Target, a response regulator transcription factor from Actinomycetes (possibly one domain of it): MTERLMDLVSTGRATASPDPRLDRLSEREVEVLTRVGLGETNDEIASALHLSPATARTYVSRILAKLSARDRPELVVIAHRSGLVR

Starting antibody Fv, numbered sequentially along each chain: VH: EVQLQQSGPGLVKPSQTLSLTCAISGDSSSIGSSEWNWIRQSPSRGLEWLGRTYVYEERRNDYAVSVKSRITINPDTSKNQFSLQLNSVTPEDTAVYYCARAPLGRWGIPTLSDLDVWGQGTMVTVSS VL: QAVVTQPASVSGSPGQSITISCTGTSSDFENSDYISWYQQHPGKAPKLIIYEVSNRPSGISYRFSGSKSGNTASLTISGLQAEDEANYYCSSDASYISFGGGTKVTVL

Folding the sequences together gives this model.
Amino acid sequence: MTERLMDLVSTGRATASPDPRLDRLSEREVEVLTRVGLGETNDEIASALHLSPATARTYVSRILAKLSARDRPELVVIAHRSGLVR
Amino acid sequence: EVQLQQSGPGLVKPSQTLSLTCAISGDSSSIGSSEWNWIRQSPSRGLEWLGRTYVYEERRNDYAVSVKSRITINPDTSKNQFSLQLNSVTPEDTAVYYCARAPLGRWGIPTLSDLDVWGQGTMVTVSS
Amino acid sequence: QAVVTQPASVSGSPGQSITISCTGTSSDFENSDYISWYQQHPGKAPKLIIYEVSNRPSGISYRFSGSKSGNTASLTISGLQAEDEANYYCSSDASYISFGGGTKVTVL
């Protein structure tokens, strides 16, 4: 994890814009959420993180559950509001 | 809390279909709130995951490659239960069968990614 | 699918710490967080003791801890007690759950 990404997550906890539910996510889950926010498909995420497509799908499912998000578009919103994507 | 109660026959003849049911009960328990799994255990192969059913945008099933051609897991929301059907069984399918929950997470409850609630187990023998 | 390997047995004396290894061969095992550990006493269903590499469910003793480095996950039991004598299974829990072969822990 780069210091900048960790700073965005930490700063998010210290400011009004970040989502405190991100503390529930692992480092890899934050990376997956970031890529969802960039519009990547499960196959693209799998390729980038050296996972199978089925494993990438499991990550997205677990992130939805941990953040109490309804669907993938809500994850995109969370990623942008939390500063994980510009 | 969530409890799982298994039912089904303990003896099945070769080439027939093994059929087991897992009933879900307890506070905050519903079939749509978790991943519902079947696992079996035998002395020769240890613990073996067979498959699961869950909702991710829509109902999905994942099955282990070793049984994929023979297995069906069916949710029944009206009875708050889910079932296992394993077709064309052989004596090598003899095992203790467990149902188990993996939570998808809830507001205010820590997210567990693994099998945190198990049924009591059902010994199934496949024999003539 | 993925092979997950554990030692057949590990032993220790009361009060000691022991570590059980769990080694996977797939890129999913190496690159994912979804590793769990289960304790199983004879005649009982398995019980989840560690999830997502290092997290303990409510009610699990702090004596159980988990870690992972590369393709090897580890369960450590500190302050070994007679009740810890059981079989321990790791699992890789991505889209397909793969269990290790189990490790029998003996308390001497």

All structures and binding outcomes here are computational predictions, and none was measured.

## Variant 1: H:Arg106 and L:Asn31

Mutating H:Arg106 to Gly and L:Asn31 to Leu lowered predicted affinity relative to the parent, the best design so far. (H: and L: mark the antibody's heavy and light chains; unprefixed residues are the target's.) H:Arg106 in CDR-H3 had only grazed Ala65 and Ser68, whereas L:Asn31 in CDR-L1 had hydrogen-bonded to the His50 backbone and, through its own backbone, to Arg28. Leucine has no side-chain hydrogen-bonding group, a possible cause, but the variant could not be placed reliably on the target.

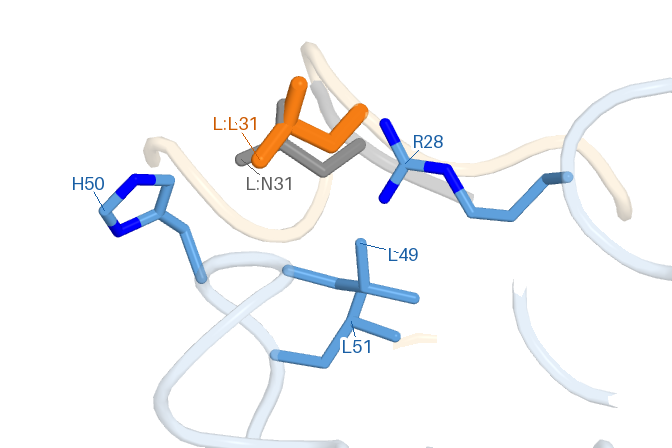
L:Asn31 to Leu on the parent's pose near Arg28 and His50, with the old side chain gray, the new one orange and target residues blue. Throughout, dashed lines are the polar contacts of just the one model drawn; the description keeps to bonds found in a majority of the models.

## Variant 2: H:Gly105 and L:Ser95

With H:Gly105 to Glu and L:Ser95 to Arg, computed binding was essentially unchanged, and the parent stayed. The binder adopted a different pose. H:Glu105 found no lasting partner where glycine had brushed Ala65. In CDR-L3, L:Arg95 traded serine's contact with Ala54 for one with Leu51 and a backbone-to-backbone hydrogen bond with His50.

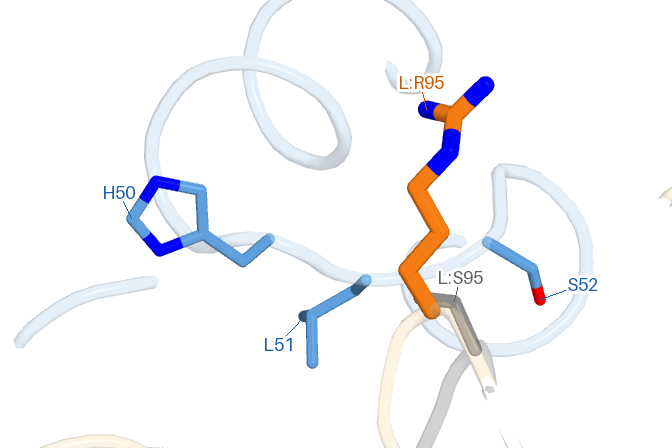
L:Ser95 to Arg near His50, Leu51 and Ser52, with the parent laid onto the new pose.

## Variant 3: L:Ser32 and L:Ala94

The variant combining L:Ser32 to His and L:Ala94 to Thr ranked far higher and became the parent. L:Ser32 had touched Tyr59, and the larger histidine ring lay against both Tyr59 and Thr55. L:Thr94 kept alanine's contact with Thr55. Fuller coverage of this helical face may have outweighed the loss of a hydrogen bond from L:Asp28 to Ser52 and of L:Asp33's packing with Tyr59. Neither mutation was tested alone.

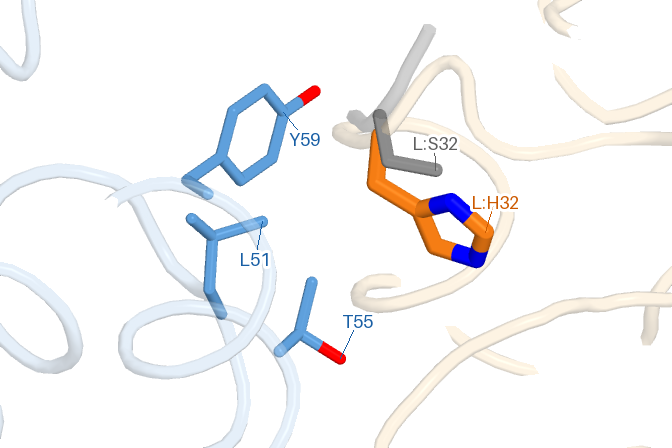
L:Ser32 to His beside Leu51, Thr55 and Tyr59.

## Variant 4: L:Asp28 and L:Thr94

Computed binding went down sharply with L:Asp28 to His and L:Thr94 to Leu. In the parent, both residues had rested against Thr55, and L:Asp28 had hydrogen-bonded to Thr55 and the Ser52 backbone. A carboxylate is well suited to accepting bonds from hydroxyls and backbone amides, and a bulkier ring may not reproduce that geometry. No dependable pose emerged to distinguish the two effects.

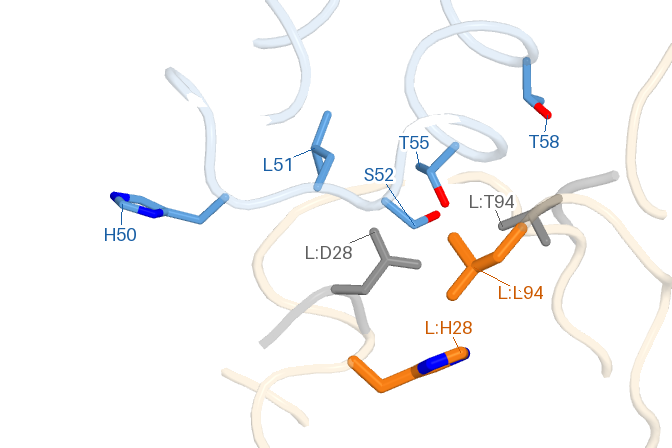
L:Asp28 to His and L:Thr94 to Leu on the parent's pose, near Ser52, Thr55 and Thr58.

## Variant 5: H:Arg106 and L:Tyr34

Pairing H:Arg106 to Thr with L:Tyr34 to Phe was computed to be strongly unfavorable, and left the binding mode uncertain. H:Arg106 had only skimmed Ser68. L:Tyr34 had nestled against Thr58, Tyr59 and Arg62 while hydrogen-bonding to Glu29. Phenylalanine retains the ring but lacks the hydroxyl, so losing that bond was a plausible cause, though the heavy-chain mutation may have contributed.

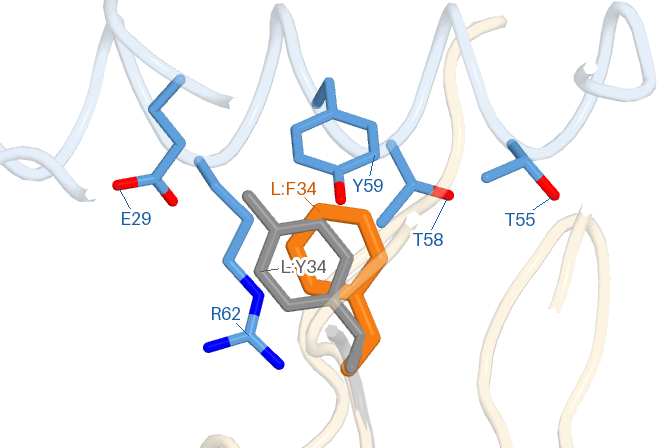
L:Tyr34 to Phe on the parent's pose, among Glu29, Thr58, Tyr59 and Arg62.

## Variant 6: H:Glu57 and L:Asp28

Predicted affinity was much lower for H:Glu57 to Tyr together with L:Asp28 to His, and the complex could not be modelled with confidence. H:Glu57 in CDR-H2 had had no consistent target contact. Suspicion therefore fell on replacing L:Asp28, the partner of Ser52 and Thr55, a mutation shared with variant 4.

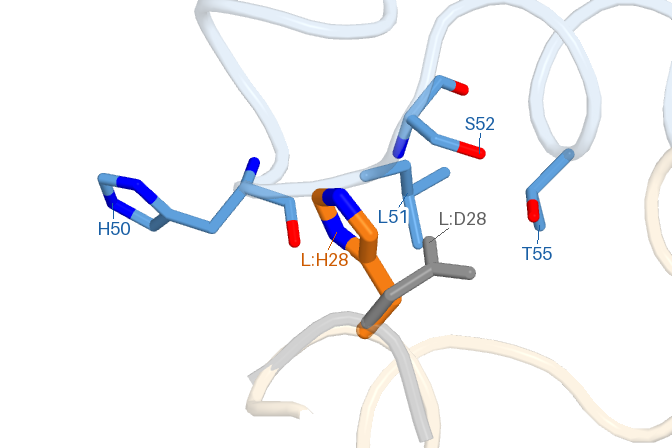
L:Asp28 to His on the parent's pose, near His50, Ser52 and Thr55.

## Variant 7: H:Asp114 and L:Ser95

H:Asp114 to Gly and L:Ser95 to Pro raised computed binding, and both were carried forward. Glycine gave up a CDR-H3 salt bridge with Arg62. Proline settled against Ala54, where serine had only grazed Ala54, Arg57 and Thr58. L:Thr94 gained packing and a hydrogen bond with Thr58, and L:Asp28 recovered its bond to Ser52. Proline restricts the backbone and may have reseated CDR-L3, but the credit could not be divided.

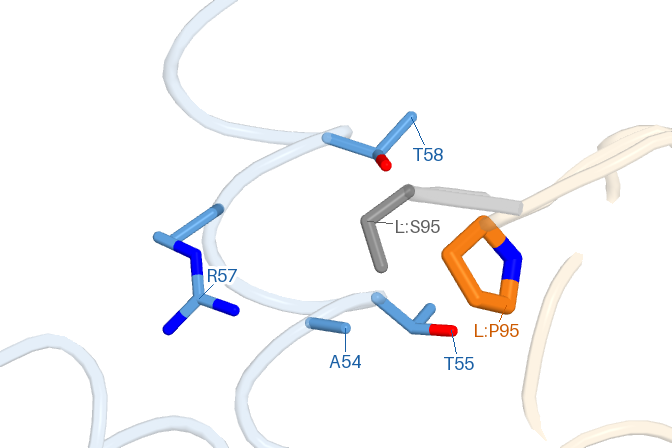
L:Ser95 to Pro beside Ala54, Arg57 and Thr58.

## Variant 8: H:Thr111 and L:Pro95

The combination of H:Thr111 to Ile and L:Pro95 to Leu ranked lower than the parent. H:Ile111 in CDR-H3 reached Ala65 and Lys66, where threonine had made no stable contact. L:Leu95 still touched Ala54 and added a backbone hydrogen bond to Thr58, but L:Thr94 lost its hold on Thr58. The added contacts did not translate into a predicted gain, perhaps because leucine fitted the loop less well.

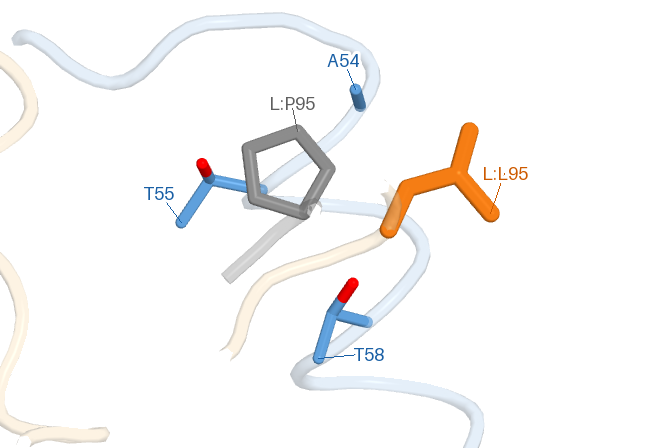
L:Pro95 to Leu beside Ala54, Thr55 and Thr58.

## Variant 9: L:Asp28

On its own, L:Asp28 to His made predicted affinity far lower, with no trustworthy pose. The aspartate had sat against Ser52 and Thr55, hydrogen-bonding to both and to the Ser52 backbone. This isolated result suggested that a compact acceptor mattered where the target's loop enters a helix, and that this mutation could have sufficed to explain variants 4 and 6.

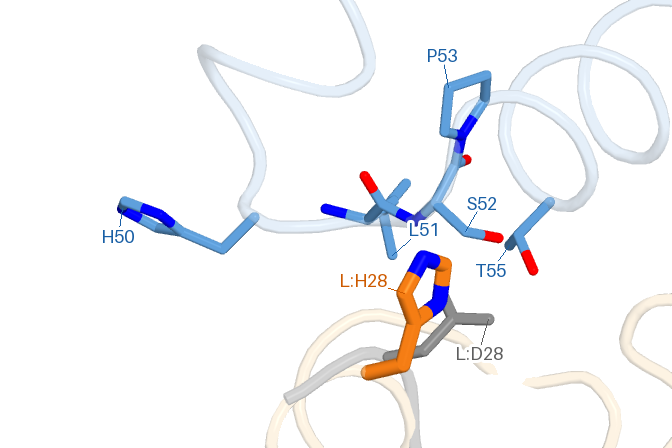
L:Asp28 to His on the parent's pose, near Ser52, Pro53 and Thr55.

## Variant 10: H:Pro110

Computed binding went down when H:Pro110 was mutated to Asn. Neither residue engaged the target consistently, so contacts did not explain the result. Proline may have helped hold CDR-H3 in a useful shape.

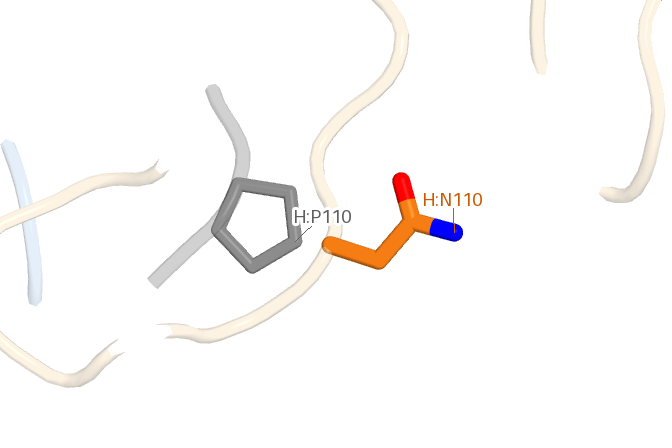
H:Pro110 to Asn, with no target residue close enough to be drawn.

## Variant 11: H:Ala102

H:Ala102 to Leu was computed to be favorable and gave a new parent. Alanine had had no regular target contact, while leucine extended from CDR-H3 to Arg62. Although arginine ends in a charge, its hydrocarbon stem offers a surface for nonpolar side chains, which probably contributed here. L:Asp33 also gained contact with Arg28, and the predicted gain came despite H:Arg60 approaching the similarly charged Arg57.

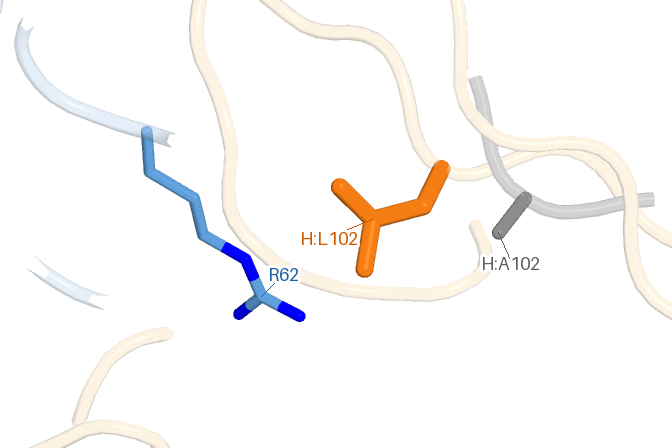
H:Ala102 to Leu beside Arg62.

## Variant 12: H:Thr111 and L:Pro95

Predicted affinity was higher with H:Thr111 to Ile and L:Pro95 to Gly, and both were kept. Threonine had by now been touching Lys66; isoleucine spanned Lys66 and Arg24, plausibly using their hydrocarbon stems. L:Gly95 exchanged proline's Ala54 contact for a backbone hydrogen bond to Thr58. H:Ser113 gained a hydrogen bond to Lys66, L:His32 met Thr55 again and L:Glu52 met Ser26, while L:Thr94 lost its packing with Thr55 and its Thr58 contacts.

Variant 8 had also contained H:Ile111 and a backbone bond to Thr58, so these alone did not ensure a gain. The difference may have lain in glycine versus leucine at L:95, or in the newer parent.

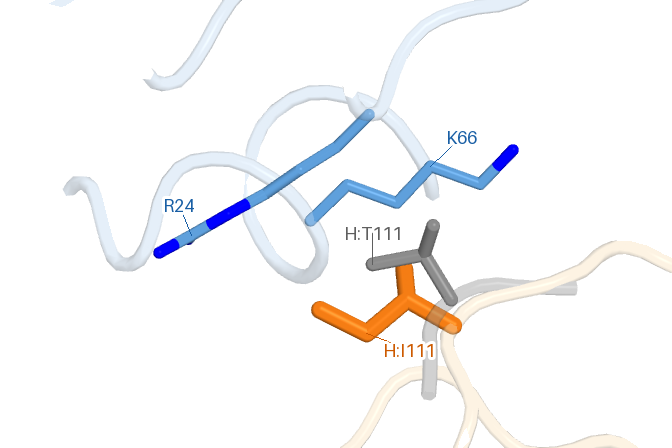
H:Thr111 to Ile beside Arg24 and Lys66.

## Variant 13: L:His32 and L:Tyr34

The variant with L:His32 to Trp and L:Tyr34 to Ser ranked far lower, and its placement was unresolved. Tryptophan may have crowded the space histidine occupied against Thr55 and Tyr59. Serine retained a hydroxyl, but was probably too short to bond with Glu29 and lacked the ring that had contacted Thr58, Tyr59 and Arg62. Either mutation could have been responsible.

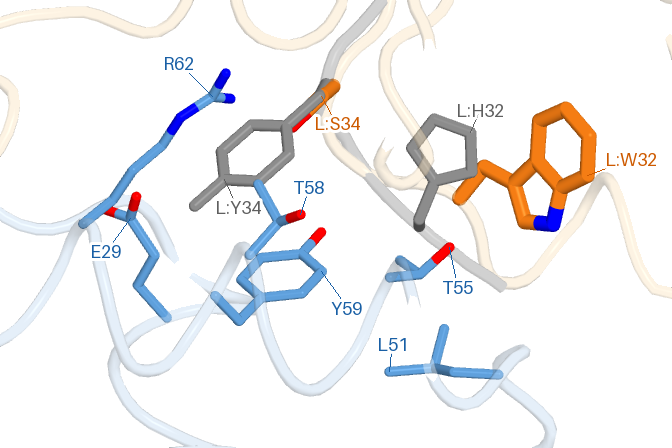
L:His32 to Trp and L:Tyr34 to Ser on the parent's pose, near Glu29, Thr55, Tyr59 and Arg62.

## Variant 14: L:Thr94

The single mutation L:Thr94 to Leu lowered computed binding. Like threonine, leucine hydrogen-bonded to Thr55 through its backbone. However, L:His32 lost contact with Thr55 and L:Gly95 lost its bond to Thr58, which a new contact between H:Glu57 and Arg70 did not offset. The larger side chain seemed to unsettle its neighbors.

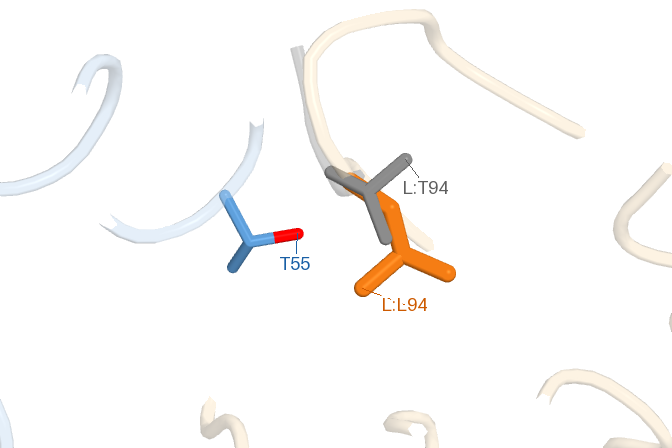
L:Thr94 to Leu beside Thr55.

## Variant 15: L:Asn31 and L:Tyr34

L:Asn31 to Asp with L:Tyr34 to His was computed to be highly unfavorable, and yielded no credible pose. L:Asn31 had lain against His50 and bonded to its backbone; aspartate lacks the amide donor that probably made this bond. Histidine is shorter than tyrosine and may have fallen short of Glu29. Their separate effects remained unknown.

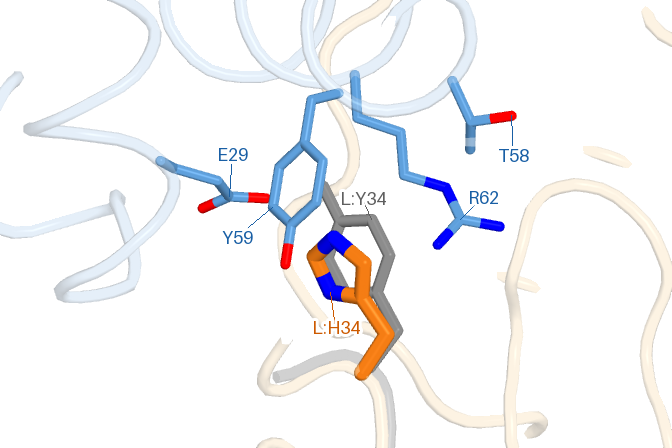
L:Tyr34 to His on the parent's pose, among Glu29, Thr58, Tyr59 and Arg62.

## The design and its target

Variant 12 was the best overall, with a confidently modelled interface and far higher predicted affinity than the start. It carried H:Ala102 to Leu, H:Thr111 to Ile, H:Asp114 to Gly, L:Ser32 to His, L:Ala94 to Thr and L:Ser95 to Gly.

Its sequence: VH: EVQLQQSGPGLVKPSQTLSLTCAISGDSSSIGSSEWNWIRQSPSRGLEWLGRTYVYEERRNDYAVSVKSRITINPDTSKNQFSLQLNSVTPEDTAVYYCARLPLGRWGIPILSGLDVWGQGTMVTVSS VL: QAVVTQPASVSGSPGQSITISCTGTSSDFENHDYISWYQQHPGKAPKLIIYEVSNRPSGISYRFSGSKSGNTASLTISGLQAEDEANYYCSSDTGYISFGGGTKVTVL

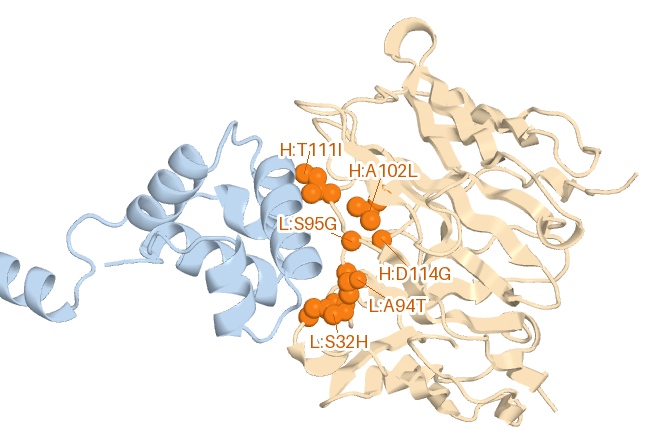
The whole final complex, with the target pale blue, the binder pale orange and side chains differing from the start as orange spheres.

The predictions favored a polar CDR-L1: aspartate at L:28 for Ser52 and Thr55, asparagine at L:31 for His50, histidine at L:32 against Thr55 and Tyr59, and tyrosine at L:34 linking Glu29 with Thr58, Tyr59 and Arg62. L:Asp33 added hydrogen bonds to Ser26, Arg28 and Tyr59. Only L:Asp28 was probed alone, but every variant replacing L:Asn31 or L:Tyr34 also ranked lower. In CDR-L3, threonine at L:94 and glycine at L:95 offered backbone hydrogen bonds to Thr55 and Thr58.

At the target's basic patch, the predictions favored nonpolar CDR-H3 side chains: leucine at H:102 against Arg62 and, less certainly, isoleucine at H:111 against Arg24 and Lys66. H:Leu104 also covered Arg62, Ala65 and Lys66. Acidic partners, never mutated, met the charges, with H:Glu35 and L:Asp93 pairing with Arg62 and L:Glu52 with Lys66.

The predictions argued against histidine at L:28, leucine at L:94 and asparagine in place of H:Pro110, and, from paired mutations only, against tryptophan at L:32, leucine at L:95 and replacing L:Asn31 or L:Tyr34.